Reshaping a minibinder against PhaE

The target is the poly(3-hydroxyalkanoate) polymerase subunit PhaE from Alphaproteobacteria: MNKPSTEGGGASTELRITVWQFVRIMVQLETVARARGRAKAPTVFADWRSAWTEIDRTLTRLADSDADAFSDLMMNQEVVVRCRDRNQVNEVTRAIENVMNQLDQQIRAVRGEAKAEEELRFERRELNALLKHMRKTGRGGPAARSTAAKAAATRAAGGPPKNASPPRRGRGRKG

The starting design is a 64-residue minibinder: MTKEERRKSREEYKKFFKGNFSEQTKELLADIWKIFREAINGDTPDASELQDKVNRAYKKYKKR

Structure prediction before any mutation:
């Protein structure tokens, strides 16, 4: 009775992203929440709030006491978060699209500074790979249009090992 | 490419970043963190203002 959604309940998606990517996504979710009002805020924002609170506490302490540890946690550590359903996948996908637009502006702002530009381009490339993953999951595709779609989504999330692809799995996976 | 190969590539990149954060980069990250923290914790007026603050912080470090 507490689960009125008919089919979206089986579309859980786990994300392993850097703390920095998580922070950027949360900022965009808050931006959307403020634009729409809290009653219409992205539902994933509330679900990720406890992870945000732990990270905020730790980063705030480190920023004040250990710039090396702060930068390492931000850029090298990862957080695991979940989208409970397809709606949340789409909420995060839109946030990532907005982050990529912001990164494009930031790359232009540092044009001519090779190191800063290279770092931002790497960050953009990593987010683009995540975006492709999120779009594939959020579409549900032909597999999501039938009862077999639930099995395919489950298999994709935890299926058997795949054969190694030729170089660049994404290059050969246009389906 | 397998999941293991992707993980290895990311681990090598993380080691590169660990050893190469300049003082300027660490200052930039701290400045952007403060801007983002204020946005999430309740005091950013709108998305345009947030974007201006972030872009200005990056422009400041371009000149260094």
């Amino acid at each position: 009775m507490n689960k009125p959604s008919t089919e979206g309940g089986g579309a859980s998606t786990e994300l392993r992203i850097t703390v920095w990517q998580f922070v950027r996504i949360m900022v965009q979710l808050e931006t959307v929440a403020r634009a729409r009002g809290r009653a219409k805020a992205p539902t994933v924002f509330a679900d990720w709030r406890s992870a945000w609170t732990e990270i905020d506490r730790t980063l705030t302490r480190l920023a004040d006491s250990d710039a090396d540890a702060f930068s390492d946690l931000m850029m090298n550590q990862e957080v695991v978060v979940r989208c409970r359903d397809r709606n949340q996948v789409n909420e995060v996908t839109r946030a990532i699209e907005n982050v990529m637009n912001q990164l494009d502006q930031q790359i232009r702002a540092v044009r001519g500074e090779a190191k800063a530009e290279e770092e931002l381009r790497f960050e953009r490339r990593e987010l683009n790979a995540l975006l492709k993953h999120m779009r594939k999951t959020g579409r549900g595709g032909p597999a999501a249009r039938s009862t077999a779609a639930k099995a395919a989504a489950t298999r994709a999330a935890g299926g058997p090992p795949k054969n190694a692809s030729p170089p660049r799995r994404g290059r050969g996976r246009k389906g | 490419m397998t999941k293991e190969e992707r993980r290895k590539s990311r681990e090598e990149y993380k080691k590169f970043f660990k050893g190469n954060f300049s003082e300027q980069t660490k200052e930039l990250l701290a400045d952007i963190w403060k801007i983002f923290r204020e946005a999430i914790n309740g005091d950013t007026p709108d998305a345009s203002e947030l974007q201006d603050k972030v872009n200005r912080a990056y422009k400041k470090y371009k000149k260094r």

The site is mostly helical. The binder's second helix lies across a hydrophobic patch that includes the target's Trp20, Val23, Val27, Trp52, Phe70 and Met74. Its first helix runs past the target's Asn76 and Phe122, and its third past Gln106 and Val110. All structures and binding effects here are computed, and only experiments could confirm them. Each mutant is made from the baseline, the best design so far, and compared with it.

1. The first mutant combines Y13S, W33Y, F36V and I40Y. On the target, Tyr13 touches Phe122, Trp33 sits among Trp52, Leu59, Phe70 and Met74, Phe36 covers Trp20, Val23 and Val27, and Ile40 meets Met26 and Trp52. If these substitutions are made, binding is likely to be much poorer. No reliable bound arrangement emerges. Disturbing so much hydrophobic contact probably costs too much, though no single change can be blamed.

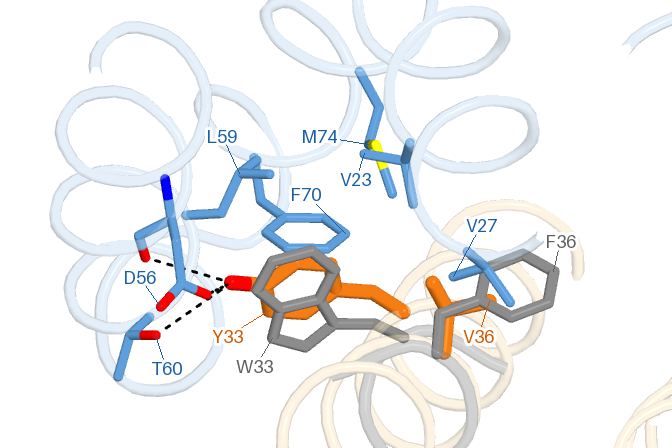
W33Y and F36V near the target's Val23, Val27, Phe70 and Met74, with old side chains gray, new ones orange and target residues blue. Here and below, any dashes link polar atoms that lie close in one sampled model; the text goes by what most predictions agree on, which may be fewer bonds.

2. Next come K26R and N55Q. Lys26 forms a salt bridge with the target's Asp68, and Asn55 hydrogen-bonds to its Gln105. What the pair produces is far weaker predicted binding. The mutant finds no convincing placement. Both substitutions preserve the chemistry while lengthening the side chain, so geometry may matter, but the cause is unclear.

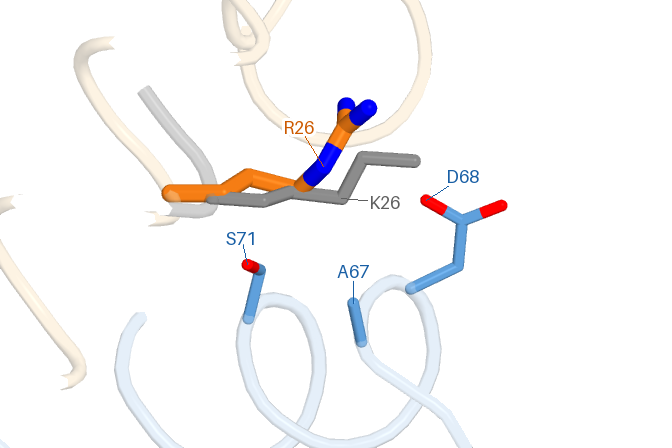
K26R beside the target's Ala67, Asp68 and Ser71.

3. F36I changes only the ring lying over the target's Trp20, Val23 and Val27. Computationally, this mutant binds very unfavorably compared with the baseline. Ile36 reaches the same residues, so the contacts alone don't explain the drop. A short, branched side chain presumably covers this surface less well than a flat ring.

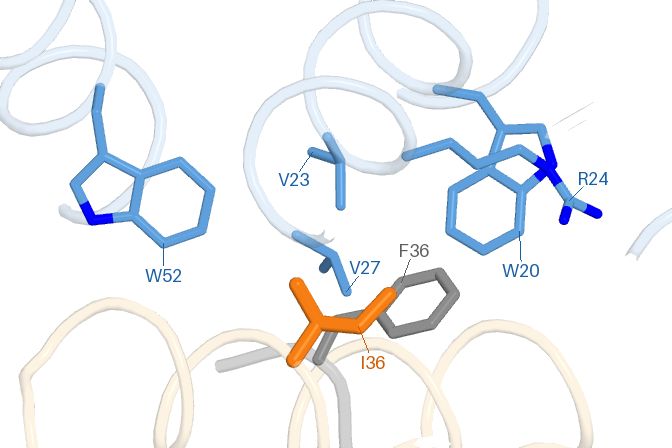
F36I against the target's Trp20, Val23 and Val27.

4. G42E and L50F alter marginal positions: Gly42 grazes the target's Arg34, and Leu50 its Val27 and Thr31. In terms of binding, they presumably make the binder inferior to the baseline. Glu42 finds no lasting partner, while Phe50 engages the target's Val27, Glu30, Thr31 and Arg34. The binder shifts, however, and its Trp33 loses the target's Val23 and Asp56. New contact at the edge may come at the center's expense.

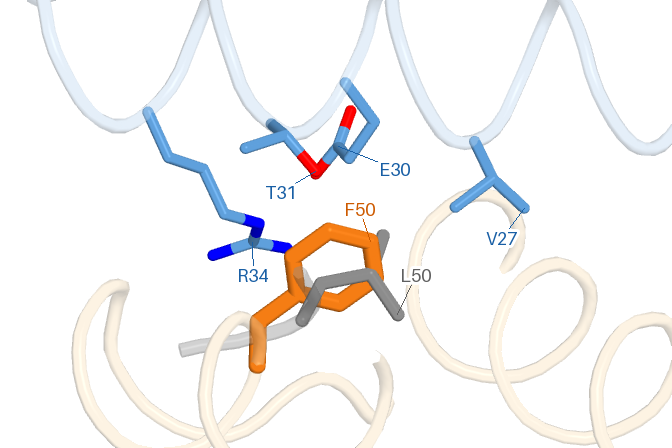
L50F near the target's Val27, Glu30, Thr31 and Arg34, with the old binder overlaid on the new pose.

5. This mutant carries K18Q, K26F, A47I and K59H. Lys26 pairs with the target's Asp68 and Lys59 rests on its Ala109, while Lys18 and Ala47 only brush the surface. If all four are made, binding is likely to be poorer. On the target, Gln18 meets Asn76, Phe26 meets Ala63, Ala67 and Phe70, and Ile47 meets Thr31, but His59 hardly reaches Ala109. The added contact may not repay the lost salt bridge and a vanished hydrogen bond from the binder's Tyr58 to the target's Arg24.

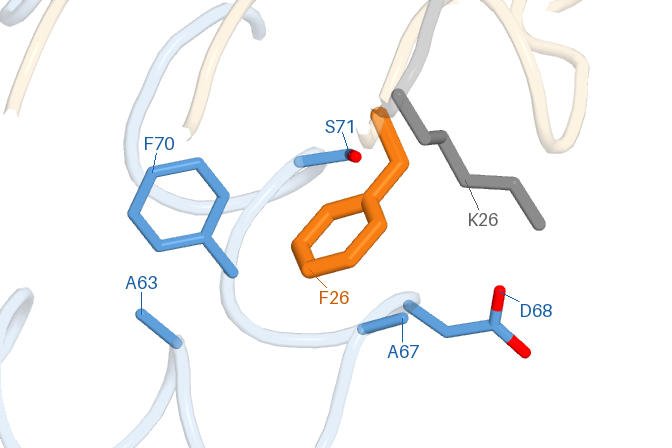
K26F near the target's Ala63, Ala67, Asp68 and Phe70.

6. T25Q comes with W33F. Thr25 skims the target's Glu119, and Trp33 occupies the hydrophobic pocket, also reaching the target's Val23 and Asp56. What these substitutions produce is tighter predicted binding, and both enter the baseline. Gln25 remains marginal. Phe33 keeps the target's Trp52, Leu59, Phe70 and Met74, and the binder's Arg37 now also contacts Trp52. The smaller ring may let the helix settle better, although its effect isn't isolated.

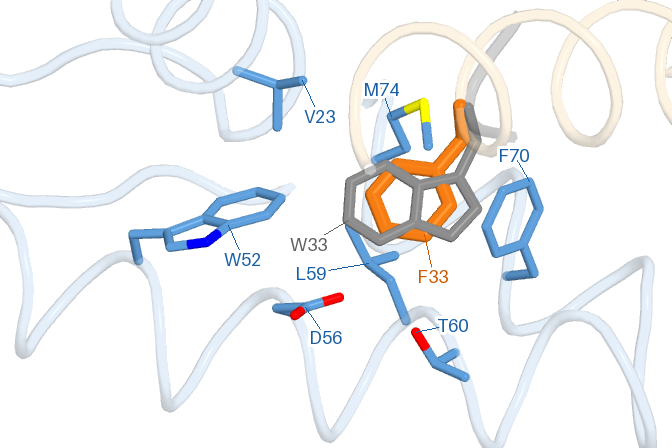
W33F among the target's Trp52, Leu59, Phe70 and Met74.

7. F33K replaces that ring, which nestles against the target's Trp52, Leu59, Phe70 and Met74. Computationally, the mutant binds far less favorably than the baseline. No trustworthy complex forms, probably because burying a charge among nonpolar side chains is expensive.

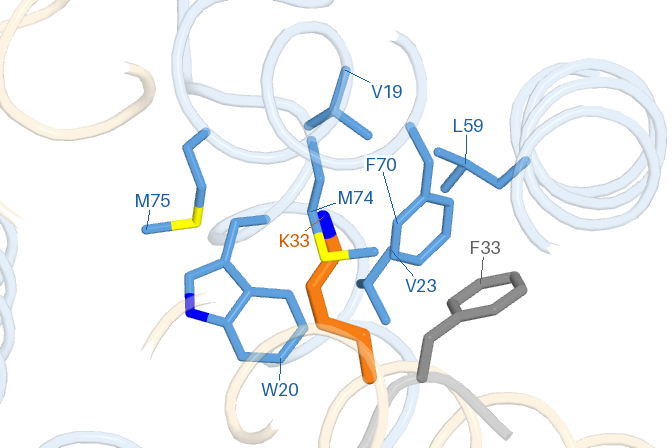
F33K near the target's Leu59, Phe70 and Met74, with the mutant overlaid on the earlier design's pose.

8. A30G and R37Y flank the same pocket. Ala30 touches the target's Phe70, while Arg37 leans on its Trp52, salt-bridges to Asp56 and hydrogen-bonds to Thr60. For binding, the pair presumably leaves the binder greatly inferior to the baseline. Its position on the target becomes uncertain. Glycine tends to loosen helices and tyrosine cannot supply the positive charge, so either could be responsible.

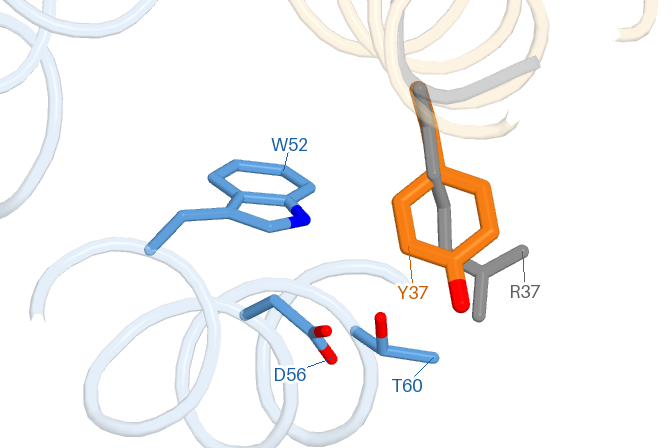
R37Y beside the target's Trp52, Asp56 and Thr60.

9. F21M changes a loop residue that rests on the target's Ser71 and Met75. If it is made, binding is likely to be comparable, so the baseline stays. Met21 makes only glancing contact with the target's Ser71 and Glu119, suggesting that this ring contributes little.

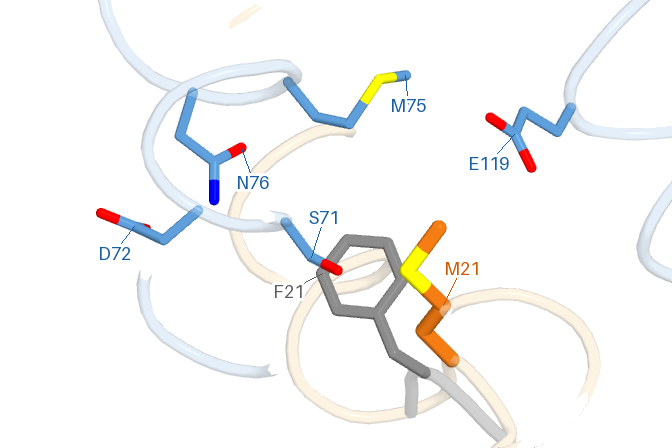
F21M near the target's Ser71, Met75 and Glu119.

10. A39Y enlarges a side chain that scarcely reaches the target's Val27 and Glu30. What it produces is tighter predicted binding, and it joins the baseline. Tyr39 lies along the target's Val27, Glu30, Thr31 and Arg34, hydrogen-bonding to Thr31 and, through the backbone, to Arg34. A ring with a polar tip seems well suited to this partly greasy, partly polar surface.

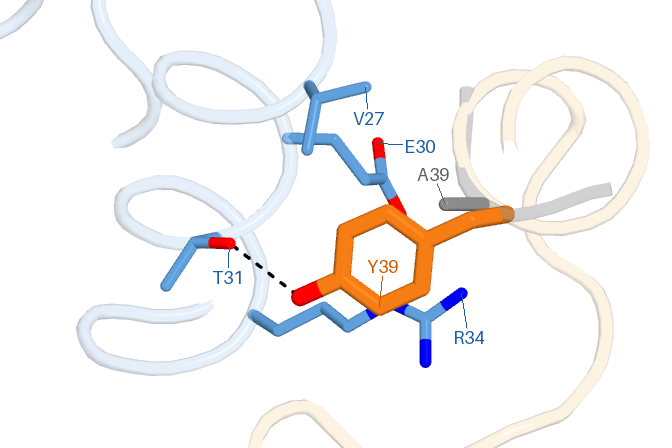
A39Y against the target's Val27, Glu30, Thr31 and Arg34.

11. F36M and Y39N replace neighboring rings: Phe36 over the target's Trp20, Val23 and Val27, and Tyr39 along its Val27 to Arg34 stretch. Computationally, the mutant binds unfavorably compared with the baseline. Met36 retains its partners, but Asn39 loses the hydrogen bonds and only skims the target. Giving up the tyrosine's contacts is a plausible cause, though methionine may contribute.

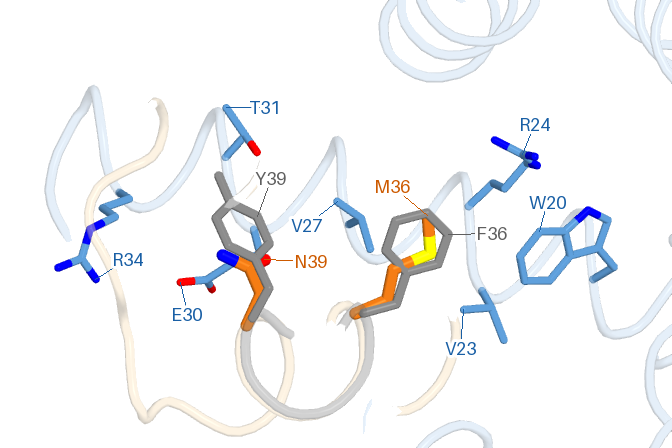
F36M and Y39N near the target's Trp20, Val23, Val27, Thr31 and Arg34.

12. T2P sits at the binder's N-terminus, where Thr2 has no regular contact with the target. In binding terms, it presumably leaves the binder on par with the baseline, which is retained. Pro2 is equally detached, and a few first-helix contacts lapse at no apparent cost.

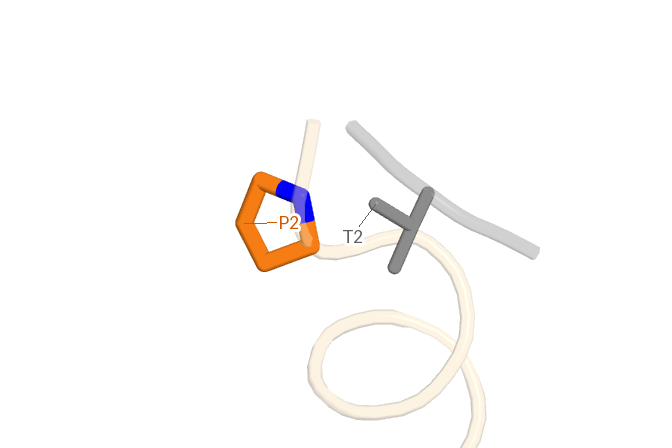
T2P, with no target residue close enough to be drawn.

13. R6H, F36Y, G42N and Y58F arrive together. Arg6 lies against the target's like-charged Arg16, Phe36 covers the central patch, Gly42 grazes the target's Glu30 and Arg34, and Tyr58 hydrogen-bonds to its Arg24 and Gln106. If these are made, binding is likely to be better, and all four carry forward. His6 hydrogen-bonds to the target's Glu78, Tyr36 keeps the old ring's contacts, and Asn42 makes a backbone hydrogen bond with the target's Arg34. Phe58 gives up its hydrogen bonds but still touches the target's Gln106 and Val110. Relief of charge repulsion may help, but the credit cannot be divided.

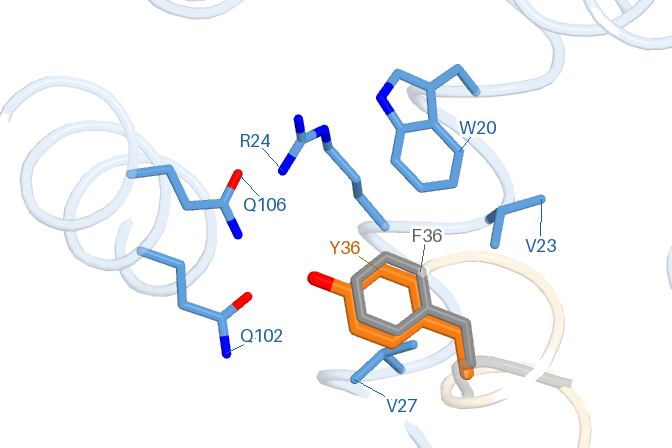
F36Y among the target's Trp20, Val23, Val27 and Gln106.

14. K18T changes a first-helix lysine that has no persistent partner on the target. What it produces is weaker predicted binding. Thr18 actually gains a hydrogen bond to the target's Asn76, so the contacts don't account for this. Threonine's modest preference for helices is one possible explanation.

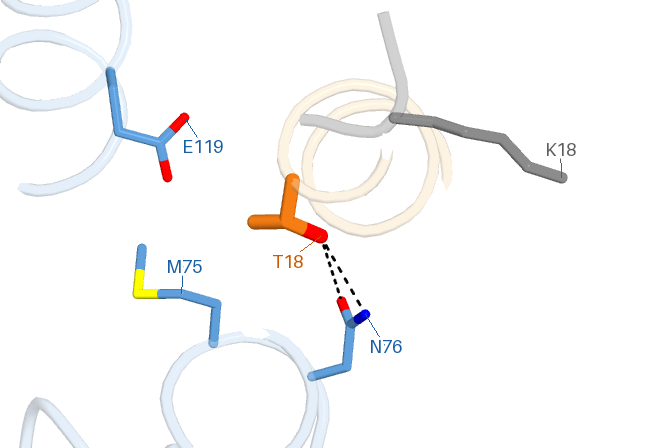
K18T near the target's Met75, Asn76 and Glu119, with the old binder overlaid on the new pose.

15. Q24K is paired with I32L. Gln24 stays clear of the target, while Ile32 touches its Trp20. Computationally, the mutant binds favorably compared with the baseline, and it takes over that role. Lys24 forms a salt bridge with the target's Glu113, and Leu32 keeps Trp20. The new charge pair, leucine's greater ease in a helix, or both could explain the gain.

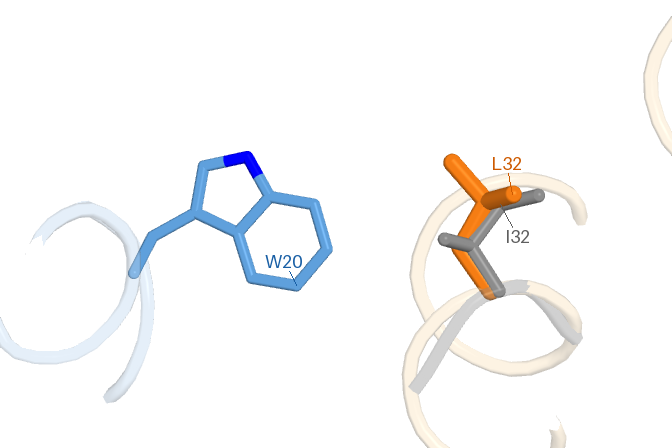
I32L against the target's Trp20.

16. H6R and K14R alter the first helix, where His6 hydrogen-bonds to the target's Glu78 and Lys14 rests on its Asn76. As far as binding goes, they presumably make the binder far inferior to the baseline. Arg14 keeps Asn76, but Arg6 holds no stable contact. Restoring a positive charge near the target's Arg16 may be unfavorable, though the second substitution prevents a firm conclusion.

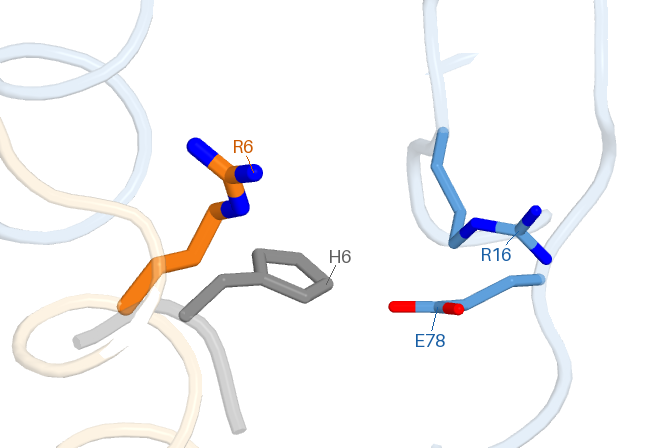
H6R near the target's Arg16 and Glu78.

17. This mutant combines E12I, F17T, Y39W and P45E. On the target, Glu12 touches Phe122, Phe17 spans Ser71, Asp72, Met75 and Asn76, Tyr39 covers Val27 to Arg34, and Pro45 brushes Arg34. If these are made, binding is likely to be poorer. Trp39 preserves the tyrosine's contacts and adds a hydrogen bond to the target's Val27 backbone, while Glu45 gains a backbone bond with Arg34. But Ile12 disengages and Thr17 hardly reaches the target, so first-helix losses may outweigh those gains.

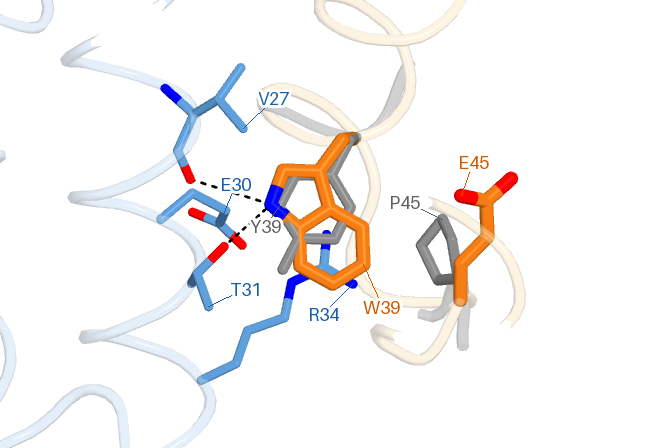
Y39W and P45E near the target's Val27, Glu30, Thr31 and Arg34.

18. E23A comes with R37N. Glu23 sits near the target's like-charged Asp68, and Arg37 engages its Trp52, Asp56 and Thr60. What the pair produces is weaker predicted binding. Ala23 removes the repulsion, but Asn37 keeps only Trp52. Losing the arginine's salt bridge and hydrogen bond probably costs more than that relief returns.

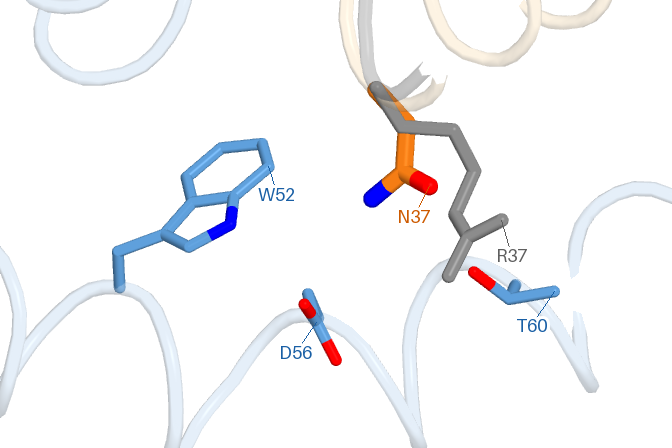
R37N beside the target's Trp52, Asp56 and Thr60.

The best design overall is mutant 15, which carries R6H, Q24K, T25Q, I32L, W33F, F36Y, A39Y, G42N and Y58F. It is predicted to bind far better than the starting design, with a confidently modelled interface. Its sequence is: MTKEEHRKSREEYKKFFKGNFSEKQKELLADLFKIYREYINNDTPDASELQDKVNRAFKKYKKR

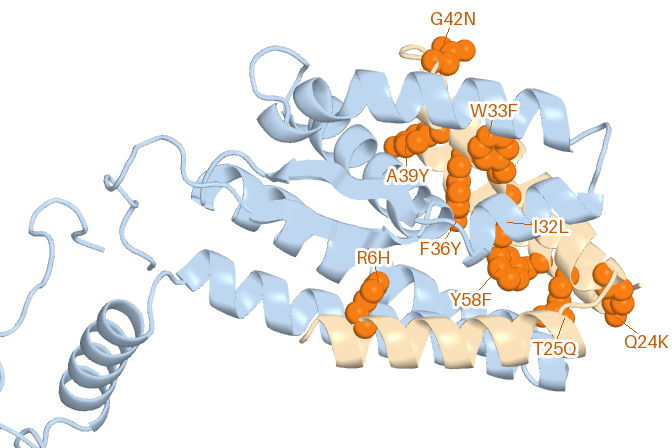
The final complex, with the target pale blue, the binder pale orange and side chains that differ from the start as orange spheres.

So what does this target want? The predictions favor a second helix with a hydrophobic, aromatic face. Binder positions 29 and 32 hold leucines against the target's Trp20, position 33 a phenylalanine in the pocket by Phe70 and Met74, and position 40 an isoleucine against Met26 and Trp52. Position 36 favors a ring over the target's Val23 and Val27, and in the final design its tyrosine also hydrogen-bonds to Gln106. Tyrosine at 39, extending the interface to the target's Thr31 and Arg34, is the one improvement traced to a single substitution.

Around that core, the predictions favor matched polar partners, though the evidence comes from combined substitutions: the binder's Arg37 with the target's Asp56, Lys26 with Asp68, Lys24 with Glu113, and His6 with Glu78. The binder's Phe17 and Phe58 provide contact from the flanking helices.

The modelled results argue against lysine at binder position 33, isoleucine at 36 and threonine at 18, and more tentatively against arginine at 6 or replacing Arg37. They also caution against judging by added contacts alone, since several mutants gain new ones and are still predicted to bind more weakly.